This handout concerns a PqqD family protein from Citromicrobium.

Target sequence, with residues numbered in order along each chain: MGFSMVAEDAVIAREESALSSQVEDRVMIMNIDTGTYYEIDKSAARIWDMLEEPKSFGEICDTLCKAYEVERSQCGSDTSRFVEEMKDLGLLRVDS

Starting nanobody, the first parent: EVQLVESGGGLVEAGGSLRLSCVASGLISGINMMAWFRQVPGQEREFVSHIVISDGSTYYADSVKGRFTISRDNAKNAMYLQMNELKPDDTAVYYCAALIELSERPNARIYEVFWGQGTQVTVSS

Computed backbone of the complex, before any changes:
């Protein structure tokens, strides 16, 4: 885990430009600034749904770990990859 | 690029039905999904329904599920939205959209969106 790990107390939030709709177990997101459209799958949608309000990285991991009964390190790794990808796409922001 | 022409909008009483049509032309071989969105003035566009071109799978927003049906006629390059049991809250400009995949990431598929001009649907109480 290089220096790109998301800090436990980092606050994760949806970008204001990202408008989303729940479609079955998936989420469809439009970035209103770019007009680009995104489809995220069921597991990623769970994290997106938690972010109706900003949450710390630690809060997200704790919730997922409890829900899926997996090791905290695995939740952290999966959540970090999702957050980094969504940040790169301009859909989430990370305030640390 | 892709050109989309909607038709079929109009004024209808609550409880009534309308069928919207969208005909696609241009570089249509790359379209992955076709969709309907709607917009009330002063608000952002809202997802209504889409159909996946490759397998015909259909998806609906919760607010319209069971009342609206999306379908496609491949021979005519046309997409339809059958709207039944219409409510005043369904009043909006309805837009046809064509989505072309730009890339696939581990957690997201990314699409460029081409929009039609919109067709007005007004549902009176």
């Amino acid at each position: 885990m290089g220096f790109s790990m998301v800090a436990e107390d980092a606050v994760i939030a949806r970008e204001e430009s990202a408008l989303s709709s729940q479609v079955e177990d998936r989420v469809m997101i439009m970035n209103i600034d770019t007009g680009t459209y995104y489809e995220i799958d069921k597991s990623a949608a769970r994290i997106w749904d938690m972010l109706e309000e900003p949450k710390s990285f630690g809060e997200i991991c704790d919730t997922l770990c409890k829900a899926y009964e997996v090791e905290r390190s695995q939740c952290g790794s999966d959540t970090s990859r999702f957050v980094e990808e969504m940040k790169d796409l301009g859909l989430l922001r990370v305030d640390s | 690029e892709v050109q989309l022409v909607e038709s079929g909008g109009g004024l209808v009483e609550a409880g009534g039905s309308l069928r919207l049509s969208c005909v696609a032309s241009g570089l249509i071989s790359g379209i992955n999904m076709m969709a309907w969105f709607r917009q009330v003035p002063g608000q952002e566009r809202e997802f209504v329904s889409h159909i996946v071109i490759s397998d015909g799978s259909t998806y609906y927003a919760d607010s319209v599920k069971g009342r609206f049906t999306i379908s496609r006629d491949n021979a005519k390059n046309a997409m339809y939205l059958q709207m039944n049991e219409l409510k005043p809250d369904d009043t909006a400009v309805y837009y046809c959209a064509a989505l072309i995949e730009l890339s696939e990431r581990p957690n997201a598929r990314i699409y460029e969106v081409f929009w039609g001009q919109g067709t007005q649907v007004t549902v009176s109480s």

No binding experiment lies behind any of this: the structures and the effects on binding are all computed predictions.

Would one anticipate the Asn107 to Glu, Ile110 to Pro, Tyr111 to Leu variant to bind the target less well than the parent? Yes, far weaker binding is predicted, and the parent stays. All three positions are in CDR3, the binder's longest loop. In the parent, Asn107 packs on the target's Phe82 and Glu85 and hydrogen-bonds to Glu85 through both its backbone and its side chain. Ile110 packs on the target's Tyr38 and Leu89. Tyr111 pairs backbone to backbone with Tyr37, packs on that residue, and hydrogen-bonds to Glu39. With the mutations, the model finds no dependable placement, so the new contacts can't be read. One plausible factor is charge: Glu107 would sit close to the target's own Glu85, and like charges repel.

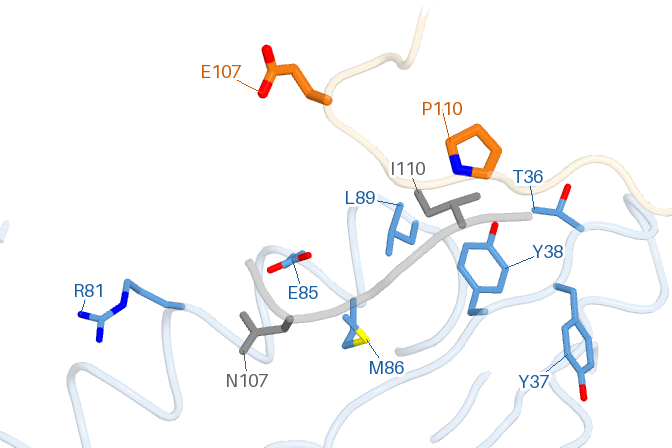
Asn107 to Glu and Ile110 to Pro, with old side chains gray, new ones orange and the target's residues, including Tyr38, Glu85 and Leu89, blue; the variant is laid onto the parent's pose. Only one of the repeated predictions is pictured each time, with dashes for its possible hydrogen bonds; the description keeps to bonds found in a majority of the models.

Is binding to the target worse or better with Pro106 to Val, Arg109 to Pro, Ile110 to Pro and Val113 to Lys? Worse, by a large margin in the prediction, so the parent is unchanged. These are CDR3 positions again. Pro106 only grazes the target's Glu85, Arg109 pairs backbone to backbone with Glu39 on a target strand, Ile110 packs on Tyr38 and Leu89, and Val113 packs on Tyr37. The variant's placement is too uncertain to show what replaces these contacts. Proline is poorly suited to backbone hydrogen bonding, so Pro109 may well cost the pairing with Glu39, though four mutations together can't be told apart.

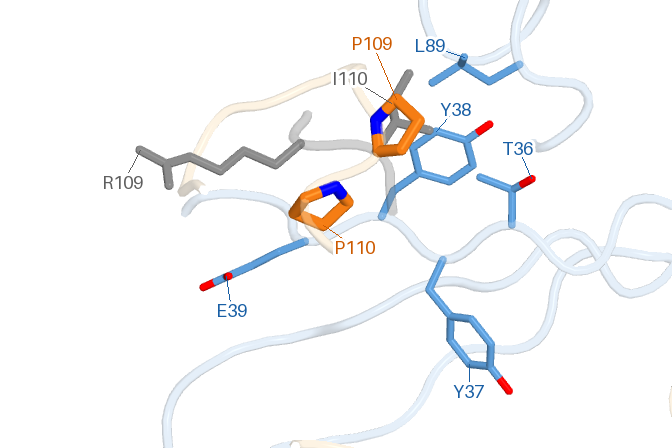
Ile110 to Pro and Arg109 to Pro, shown near the target's Tyr38, Glu39 and Leu89.

When comparing with the parent, could you kindly tell me if the version with Arg109 to Tyr and Ile110 to Gly has improved binding to the target? No, binding is predicted to decline, though not drastically, and the parent stays. Tyr109 keeps the backbone pairing with the target's Glu39, which doesn't depend on the side chain. Gly110 is left merely touching Tyr37 and Tyr38, where Ile110 had packed on Tyr38 and Leu89. Elsewhere, the binder's Arg105 gains a salt bridge with the target's Asp88, while its framework residue Phe37 no longer packs on Met30. The likeliest reason for the decline is that glycine has no side chain to fill the space isoleucine occupied.

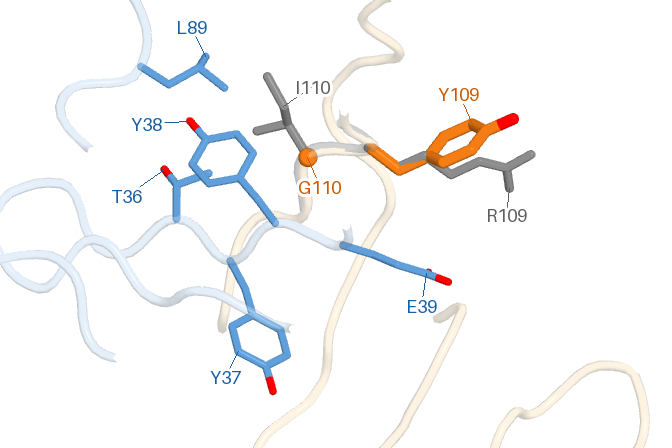
Arg109 to Tyr and Ile110 to Gly, shown near the target's Tyr37, Tyr38, Glu39 and Leu89.

I'd welcome your opinion on whether Tyr59 to Val, Asn107 to Leu, Ala108 to Thr and Ile110 to Glu push the affinity of the binder up or down. Neither direction, it seems: the predicted binding is about the same, and the parent is kept. Tyr59, in CDR2, packs on the target's Val23 and Glu24; Val59 keeps only Val23. Leu107 loses the side-chain hydrogen bond to Glu85 but keeps the backbone one, and adds backbone pairing with Asp41 and packing on Arg81. Thr108 turns a light touch into packing on Ile40, Met86 and Leu89, plus hydrogen bonds to Glu85 from backbone and side chain. Glu110 trades Leu89 for Thr36 while still packing on Tyr38. Gains and losses may simply offset one another; the contacts can't settle it.

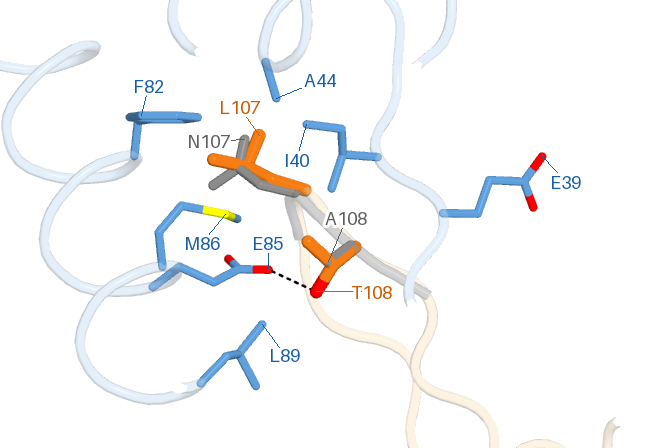
Asn107 to Leu and Ala108 to Thr, shown near the target's Ile40, Phe82, Glu85, Met86 and Leu89.

Would one anticipate the Leu99 to Thr, Ile110 to Leu variant to bind the target less well than the parent? Yes, much weaker binding is predicted, and the parent remains. Leu99, in CDR3, packs on the ring of the target's Tyr37, and Ile110 packs on Tyr38 and Leu89. The model gives no trustworthy position for the variant. Leucine at 110 is about as large and greasy as isoleucine, so the more suspect change is Thr99, which is smaller and more polar against an aromatic ring. That remains an inference, since the two mutations come together.

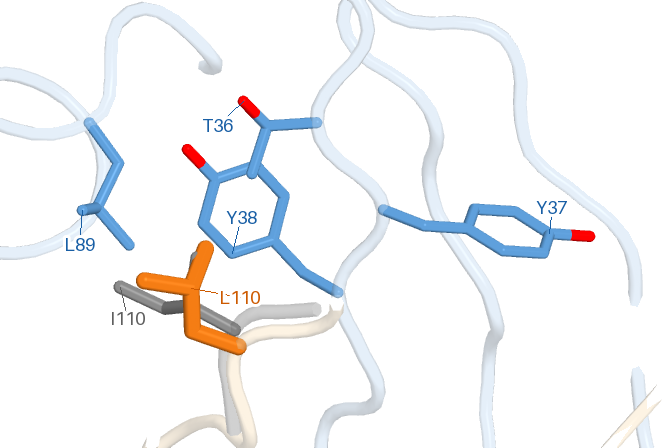
Ile110 to Leu, shown near the target's Tyr37, Tyr38 and Leu89.

Is binding to the target worse or better with Ser57 to Lys and Asn107 to His? Better, according to the prediction, and this variant becomes the new parent. Position 57, in CDR2, has no steady contact with the target before or after. His107 gives up asparagine's side-chain hydrogen bond to Glu85 but keeps the backbone one. In return it pairs backbone to backbone with Asp41, in a target loop, makes a further hydrogen bond to that residue, and packs on Asp41 and Ala44 as well as Phe82 and Glu85. Ala108 also gains a backbone hydrogen bond to Glu85. A polar ring that can carry some positive charge plausibly suits this acidic spot, though Lys57 can't be ruled out as a contributor.

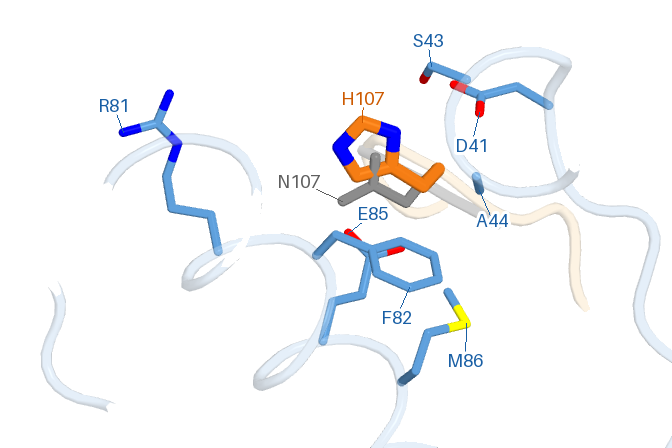
Asn107 to His, shown near the target's Asp41, Ala44, Phe82 and Glu85.

When comparing with the parent, could you kindly tell me if the version with Ile110 to Val, Tyr111 to Gly and Val113 to Leu has improved binding to the target? No, binding is predicted to drop sharply, and the parent stays. Val110 still packs on the target's Tyr38 and Leu89, and Leu113 adds Met30 to the existing contact with Tyr37. Gly111 keeps the backbone pairing with Tyr37 but loses the packing there and the hydrogen bond to Glu39. Some new contacts appear, among them a salt bridge between the binder's Arg109 and Glu39, while His107 loses its backbone hydrogen bond to Glu85 and its packing there. The missing aromatic side chain at 111 is a reasonable suspect, though not an isolated one.

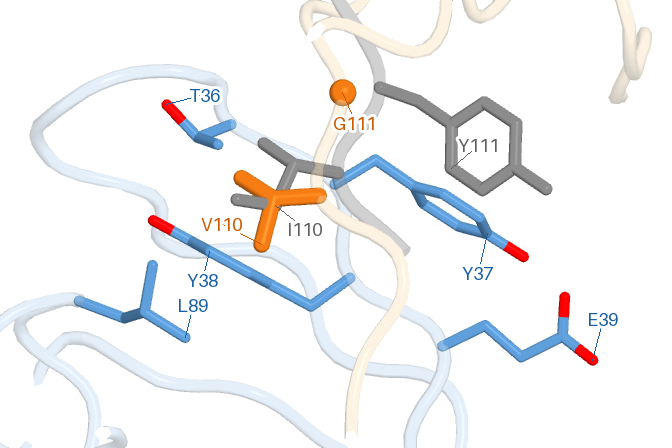
Ile110 to Val and Tyr111 to Gly, shown near the target's Tyr37, Tyr38, Glu39 and Leu89.

I'd welcome your opinion on whether Tyr59 to Arg and Arg105 to Asp push the affinity of the binder up or down. Down, and far down, in the prediction; the parent is retained. In this parent, Tyr59 packs on the target's Val23, Glu24 and Arg26 and hydrogen-bonds to Arg26. Arg105, in CDR3, packs on Glu85 and Leu89 of a target helix. Neither new side chain can be placed reliably. Asp105 would turn a positive charge into a negative one beside Glu85, and that repulsion probably hurts, although Arg59 may share the blame.

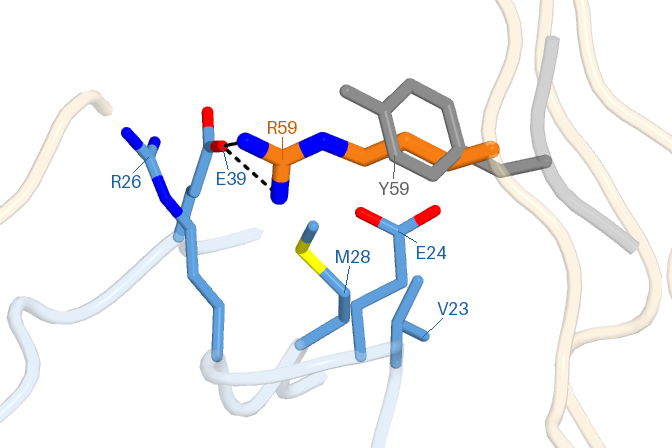
Tyr59 to Arg, shown near the target's Val23, Glu24 and Arg26.

Would one anticipate the Tyr59 to Glu, Arg105 to Lys, Arg109 to Ser, Ile110 to Gln variant to bind the target less well than the parent? Yes, far weaker binding is predicted, and the parent holds its place. Glu59 still packs on the target's Val23 and forms a salt bridge with Arg26, but its negative charge lies close to that of Glu24. Lys105 keeps the packing on Glu85 and Leu89, and Ser109 keeps the backbone pairing with Glu39. Gln110 trades Leu89 for Thr36 and gains a hydrogen bond to Tyr38. The binder's unmutated Tyr111 loses its hydrogen bond to Glu39. The repulsion at Glu24 may contribute, but so many contacts survive that the size of the drop isn't really explained.

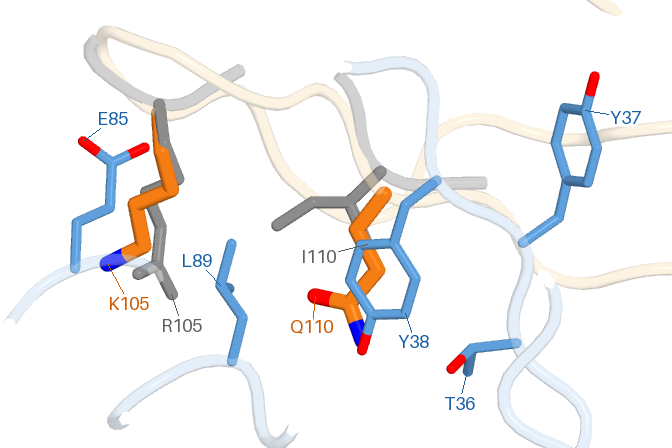
Ile110 to Gln and Arg105 to Lys, shown near the target's Thr36, Tyr38, Glu85 and Leu89.

Is binding to the target worse or better with Thr58 to Gly, Leu102 to Ile, Ala108 to Ser and Ile110 to Thr? Better, the prediction says, and this variant is the new parent. Thr58, in CDR2, only grazes the target's Glu24, and Gly58 has no steady contact. Position 102, in CDR3, touches nothing before or after. Ser108 keeps the backbone hydrogen bond to Glu85 and adds one from its side chain. Thr110 still packs on Tyr38 but gives up Leu89. Arg105 gains a salt bridge with Asp88, while Pro106 stops packing on Glu85. The added polar and charged contacts with the acidic helix may outweigh what is lost, but no single mutation can claim the gain.

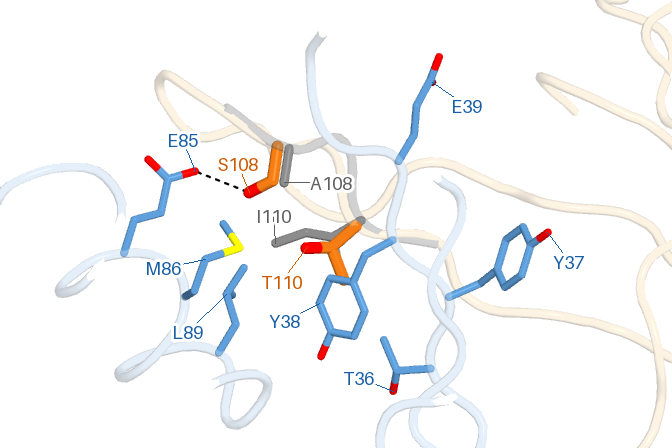
Ala108 to Ser and Ile110 to Thr, shown near the target's Tyr38, Glu85, Met86 and Leu89.

When comparing with the parent, could you kindly tell me if the version with Tyr59 to Gly, His107 to Asn, Ser108 to Leu and Tyr111 to Pro has improved binding to the target? No, binding is predicted to fall a long way, and the parent stays. The mutations strike four working positions: Tyr59 on the target's Val23 and Glu24, His107 at Asp41 and Glu85, Ser108 with its two hydrogen bonds to Glu85, and Tyr111 on Tyr37 and Glu39. The variant's pose is too doubtful to say which contacts remain. Leu108 can't form a side-chain hydrogen bond as serine does, which is one likely loss among several.

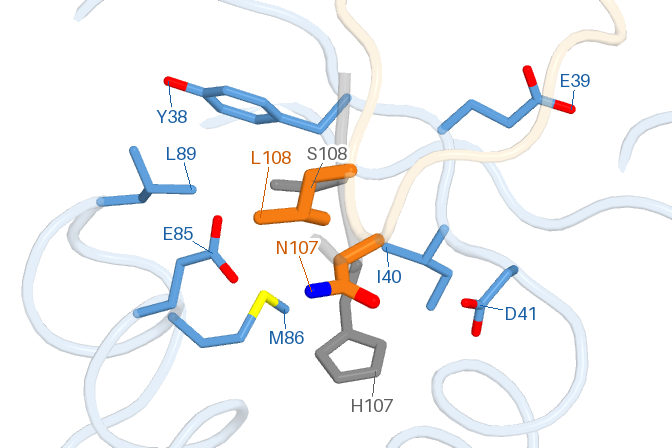
His107 to Asn and Ser108 to Leu, shown near the target's Asp41, Glu85, Met86 and Leu89.

I'd welcome your opinion on whether Arg109 to Lys and Tyr111 to Gly push the affinity of the binder up or down. Down, by a large predicted step, so the parent is kept. Arg109 pairs with the target's Glu39 through its backbone, and lysine preserves the positive charge. Tyr111 contributes backbone pairing with Tyr37, packing on its ring, and a hydrogen bond to Glu39. No reliable pose emerges for the variant. Gly111 offers no side chain for either the packing or the Glu39 contact, so it looks the more costly change, though this pair doesn't prove it.

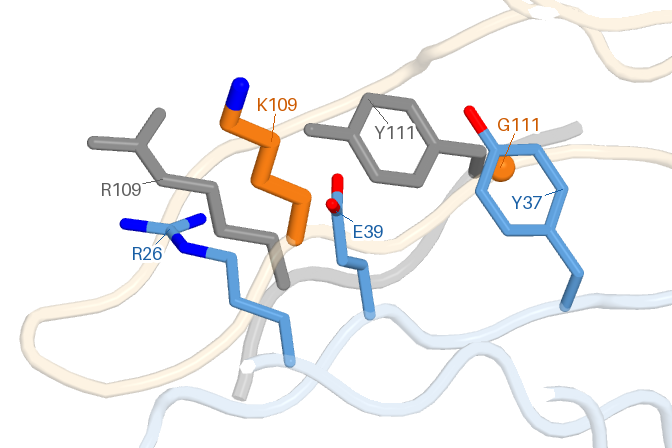
Arg109 to Lys and Tyr111 to Gly, shown near the target's Tyr37 and Glu39.

Would one anticipate the Arg105 to Lys, Ser108 to Lys, Arg109 to Tyr variant to bind the target less well than the parent? Yes, far weaker binding is predicted, and the parent remains. Arg105 packs on the target's Glu85 and Leu89 and forms a salt bridge with Asp88; Ser108 hydrogen-bonds to Glu85 through backbone and side chain; Arg109 pairs with Glu39 through its backbone. The model can't place the replacements with any assurance. Charge alone doesn't explain the result, since lysines should be attracted to this acidic helix. Lysine's bulk in place of the small Ser108 is one possible cause.

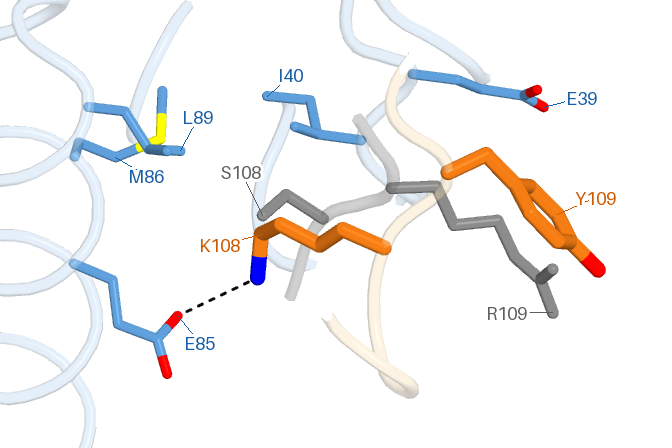
Ser108 to Lys and Arg109 to Tyr, shown near the target's Glu39, Glu85, Met86 and Leu89.

Is binding to the target worse or better with Tyr59 to Lys and Arg105 to Lys? Worse, in the prediction, though not by a large amount; the parent stays. Lys59 still packs on the target's Val23 and Glu24, just as tyrosine does. Lys105 still packs on Glu85 and Leu89, but the salt bridge with Asp88 is gone. That lost charge pairing is the clearest difference in the contacts and may account for part of the decline, with a share from Lys59 still possible.

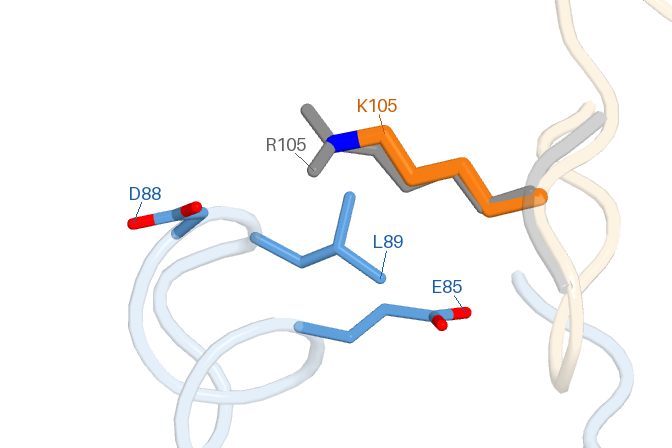
Arg105 to Lys, shown near the target's Glu85, Asp88 and Leu89.

When comparing with the parent, could you kindly tell me if the version with Gly58 to Arg, Leu99 to Gln and Val113 to Ile has improved binding to the target? No, a steep decline is predicted, and the parent is unchanged. Gly58 has no steady contact to lose, whereas Leu99 and Val113 both pack on the target's Tyr37. No dependable pose shows where the new side chains go. Val113 to Ile is a mild change between greasy residues, so polar Gln99 against the tyrosine ring seems a likelier problem, with Arg58 an open question.

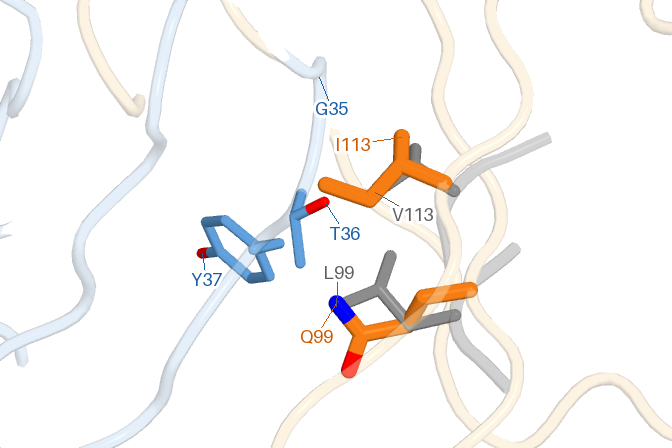
Val113 to Ile and Leu99 to Gln, shown near the target's Gly35, Thr36 and Tyr37.

I'd welcome your opinion on whether Leu99 to Ile, Arg105 to Thr and Tyr111 to Thr push the affinity of the binder up or down. Down, and steeply, by the prediction; the parent carries on. Leu99 packs on the target's Tyr37, Arg105 packs on Glu85 and Leu89 and bridges to Asp88, and Tyr111 makes its usual contacts with Tyr37 and Glu39. The variant can't be positioned reliably. Thr105 has no charge to pair with Asp88, which probably matters, but the smaller, non-aromatic Thr111 is changed at the same time.

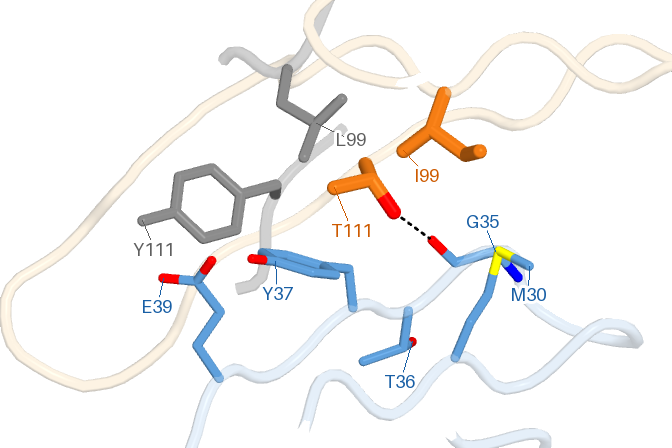
Tyr111 to Thr and Leu99 to Ile, shown near the target's Met30, Tyr37 and Glu39.

Would one anticipate the Met33 to Lys, Met34 to Leu, Glu101 to Leu variant to bind the target less well than the parent? No, better binding is predicted, and this variant becomes the parent. Met33, in CDR1, only brushes the target's Met28 and Glu39, while Lys33 forms a salt bridge with Glu39. Position 34, also in CDR1, and position 101, in CDR3, have no steady contact with the target before or after. The new pairing of opposite charges is the most visible reason for the gain, though the other two mutations could help indirectly.

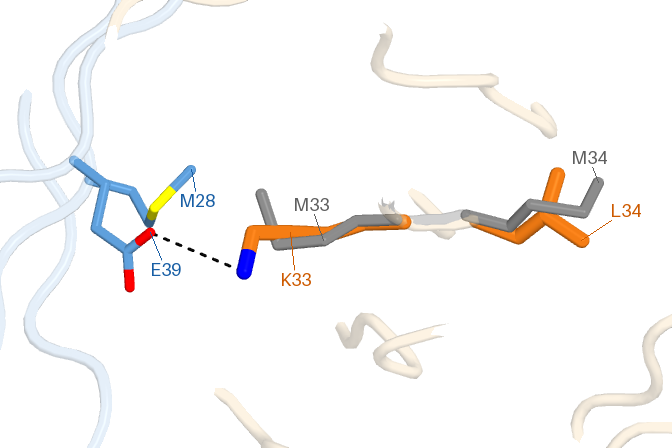
Met33 to Lys and Met34 to Leu, shown near the target's Met28 and Glu39.

Is binding to the target worse or better with Gly30 to Pro, Lys33 to Ala, Ser103 to Gly and Pro106 to Arg? Worse, the prediction indicates, and the parent stays. Ala33 has no steady contact, so the salt bridge with the target's Glu39 disappears. Arg106 gains a backbone hydrogen bond to Glu85, but its positive charge lies close to that of the target's Arg81. His107 picks up packing on Phe82. Positions 30, in CDR1, and 103, in CDR3, have no steady contact either way. Losing the charge pairing at 33 fits the decline, though the crowding of like charges at 106 may also count.

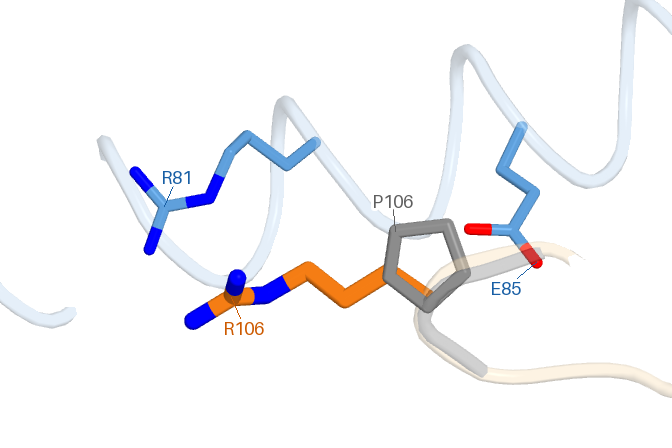
Pro106 to Arg, shown near the target's Arg81 and Glu85.

The overall best is therefore the parent carrying Lys33, Leu34 and Leu101, together with the earlier Lys57, Gly58, Ile102, His107, Ser108 and Thr110. It is predicted to bind far better than the starting nanobody.

Final sequence: EVQLVESGGGLVEAGGSLRLSCVASGLISGINKLAWFRQVPGQEREFVSHIVISDGKGYYADSVKGRFTISRDNAKNAMYLQMNELKPDDTAVYYCAALILISERPHSRTYEVFWGQGTQVTVSS

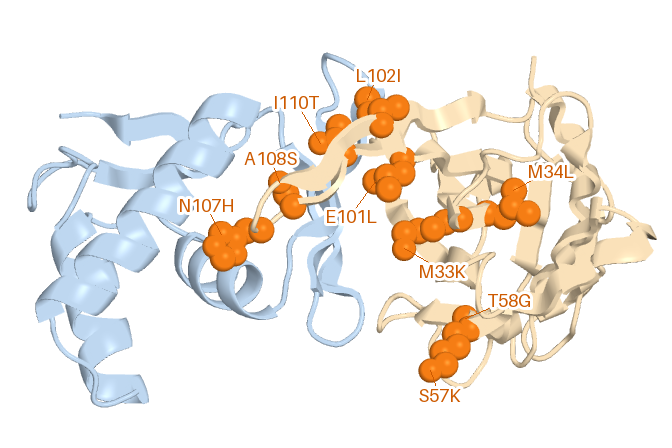
The whole final complex, with the target pale blue, the binder pale orange, and the side chains that differ from the start shown as orange spheres.

What, then, does this target want from a binder? The predictions favor a CDR3 that runs along the target's Tyr37 to Asp41 stretch and also reaches the acidic helix holding Glu85 and Asp88.

Keep tyrosine at 111, where it combines backbone pairing, ring packing and a hydrogen bond to Glu39. Every variant that replaces it is predicted to be far worse, though always with other mutations present. Keep greasy side chains at 99 and 113 against Tyr37; even mild swaps there appear only in failing groups, so their own effects stay unclear. At 109 the steady contact is through the backbone, so avoid proline and treat other changes with caution.

Facing the acidic helix, prefer arginine at 105: lysine, threonine and aspartate all appear only in weaker variants. At 107, histidine is favored, leucine is tolerated in one mixture, and glutamate is a risk. At 108, choose something small that can hydrogen-bond, such as serine or perhaps threonine. Position 110 is harder to read: threonine belongs to an improved group and glutamate to a neutral one, while proline and glycine appear only in weaker ones.

In CDR1, a positive charge at 33 suits Glu39. In CDR2, tyrosine at 59 is the safe choice beside Val23 and Glu24; valine is tolerated in one mixture, while glycine and charged replacements accompany losses. Above all, avoid placing negative charge near Glu24, Glu85 or Asp88, or positive charge near Arg81.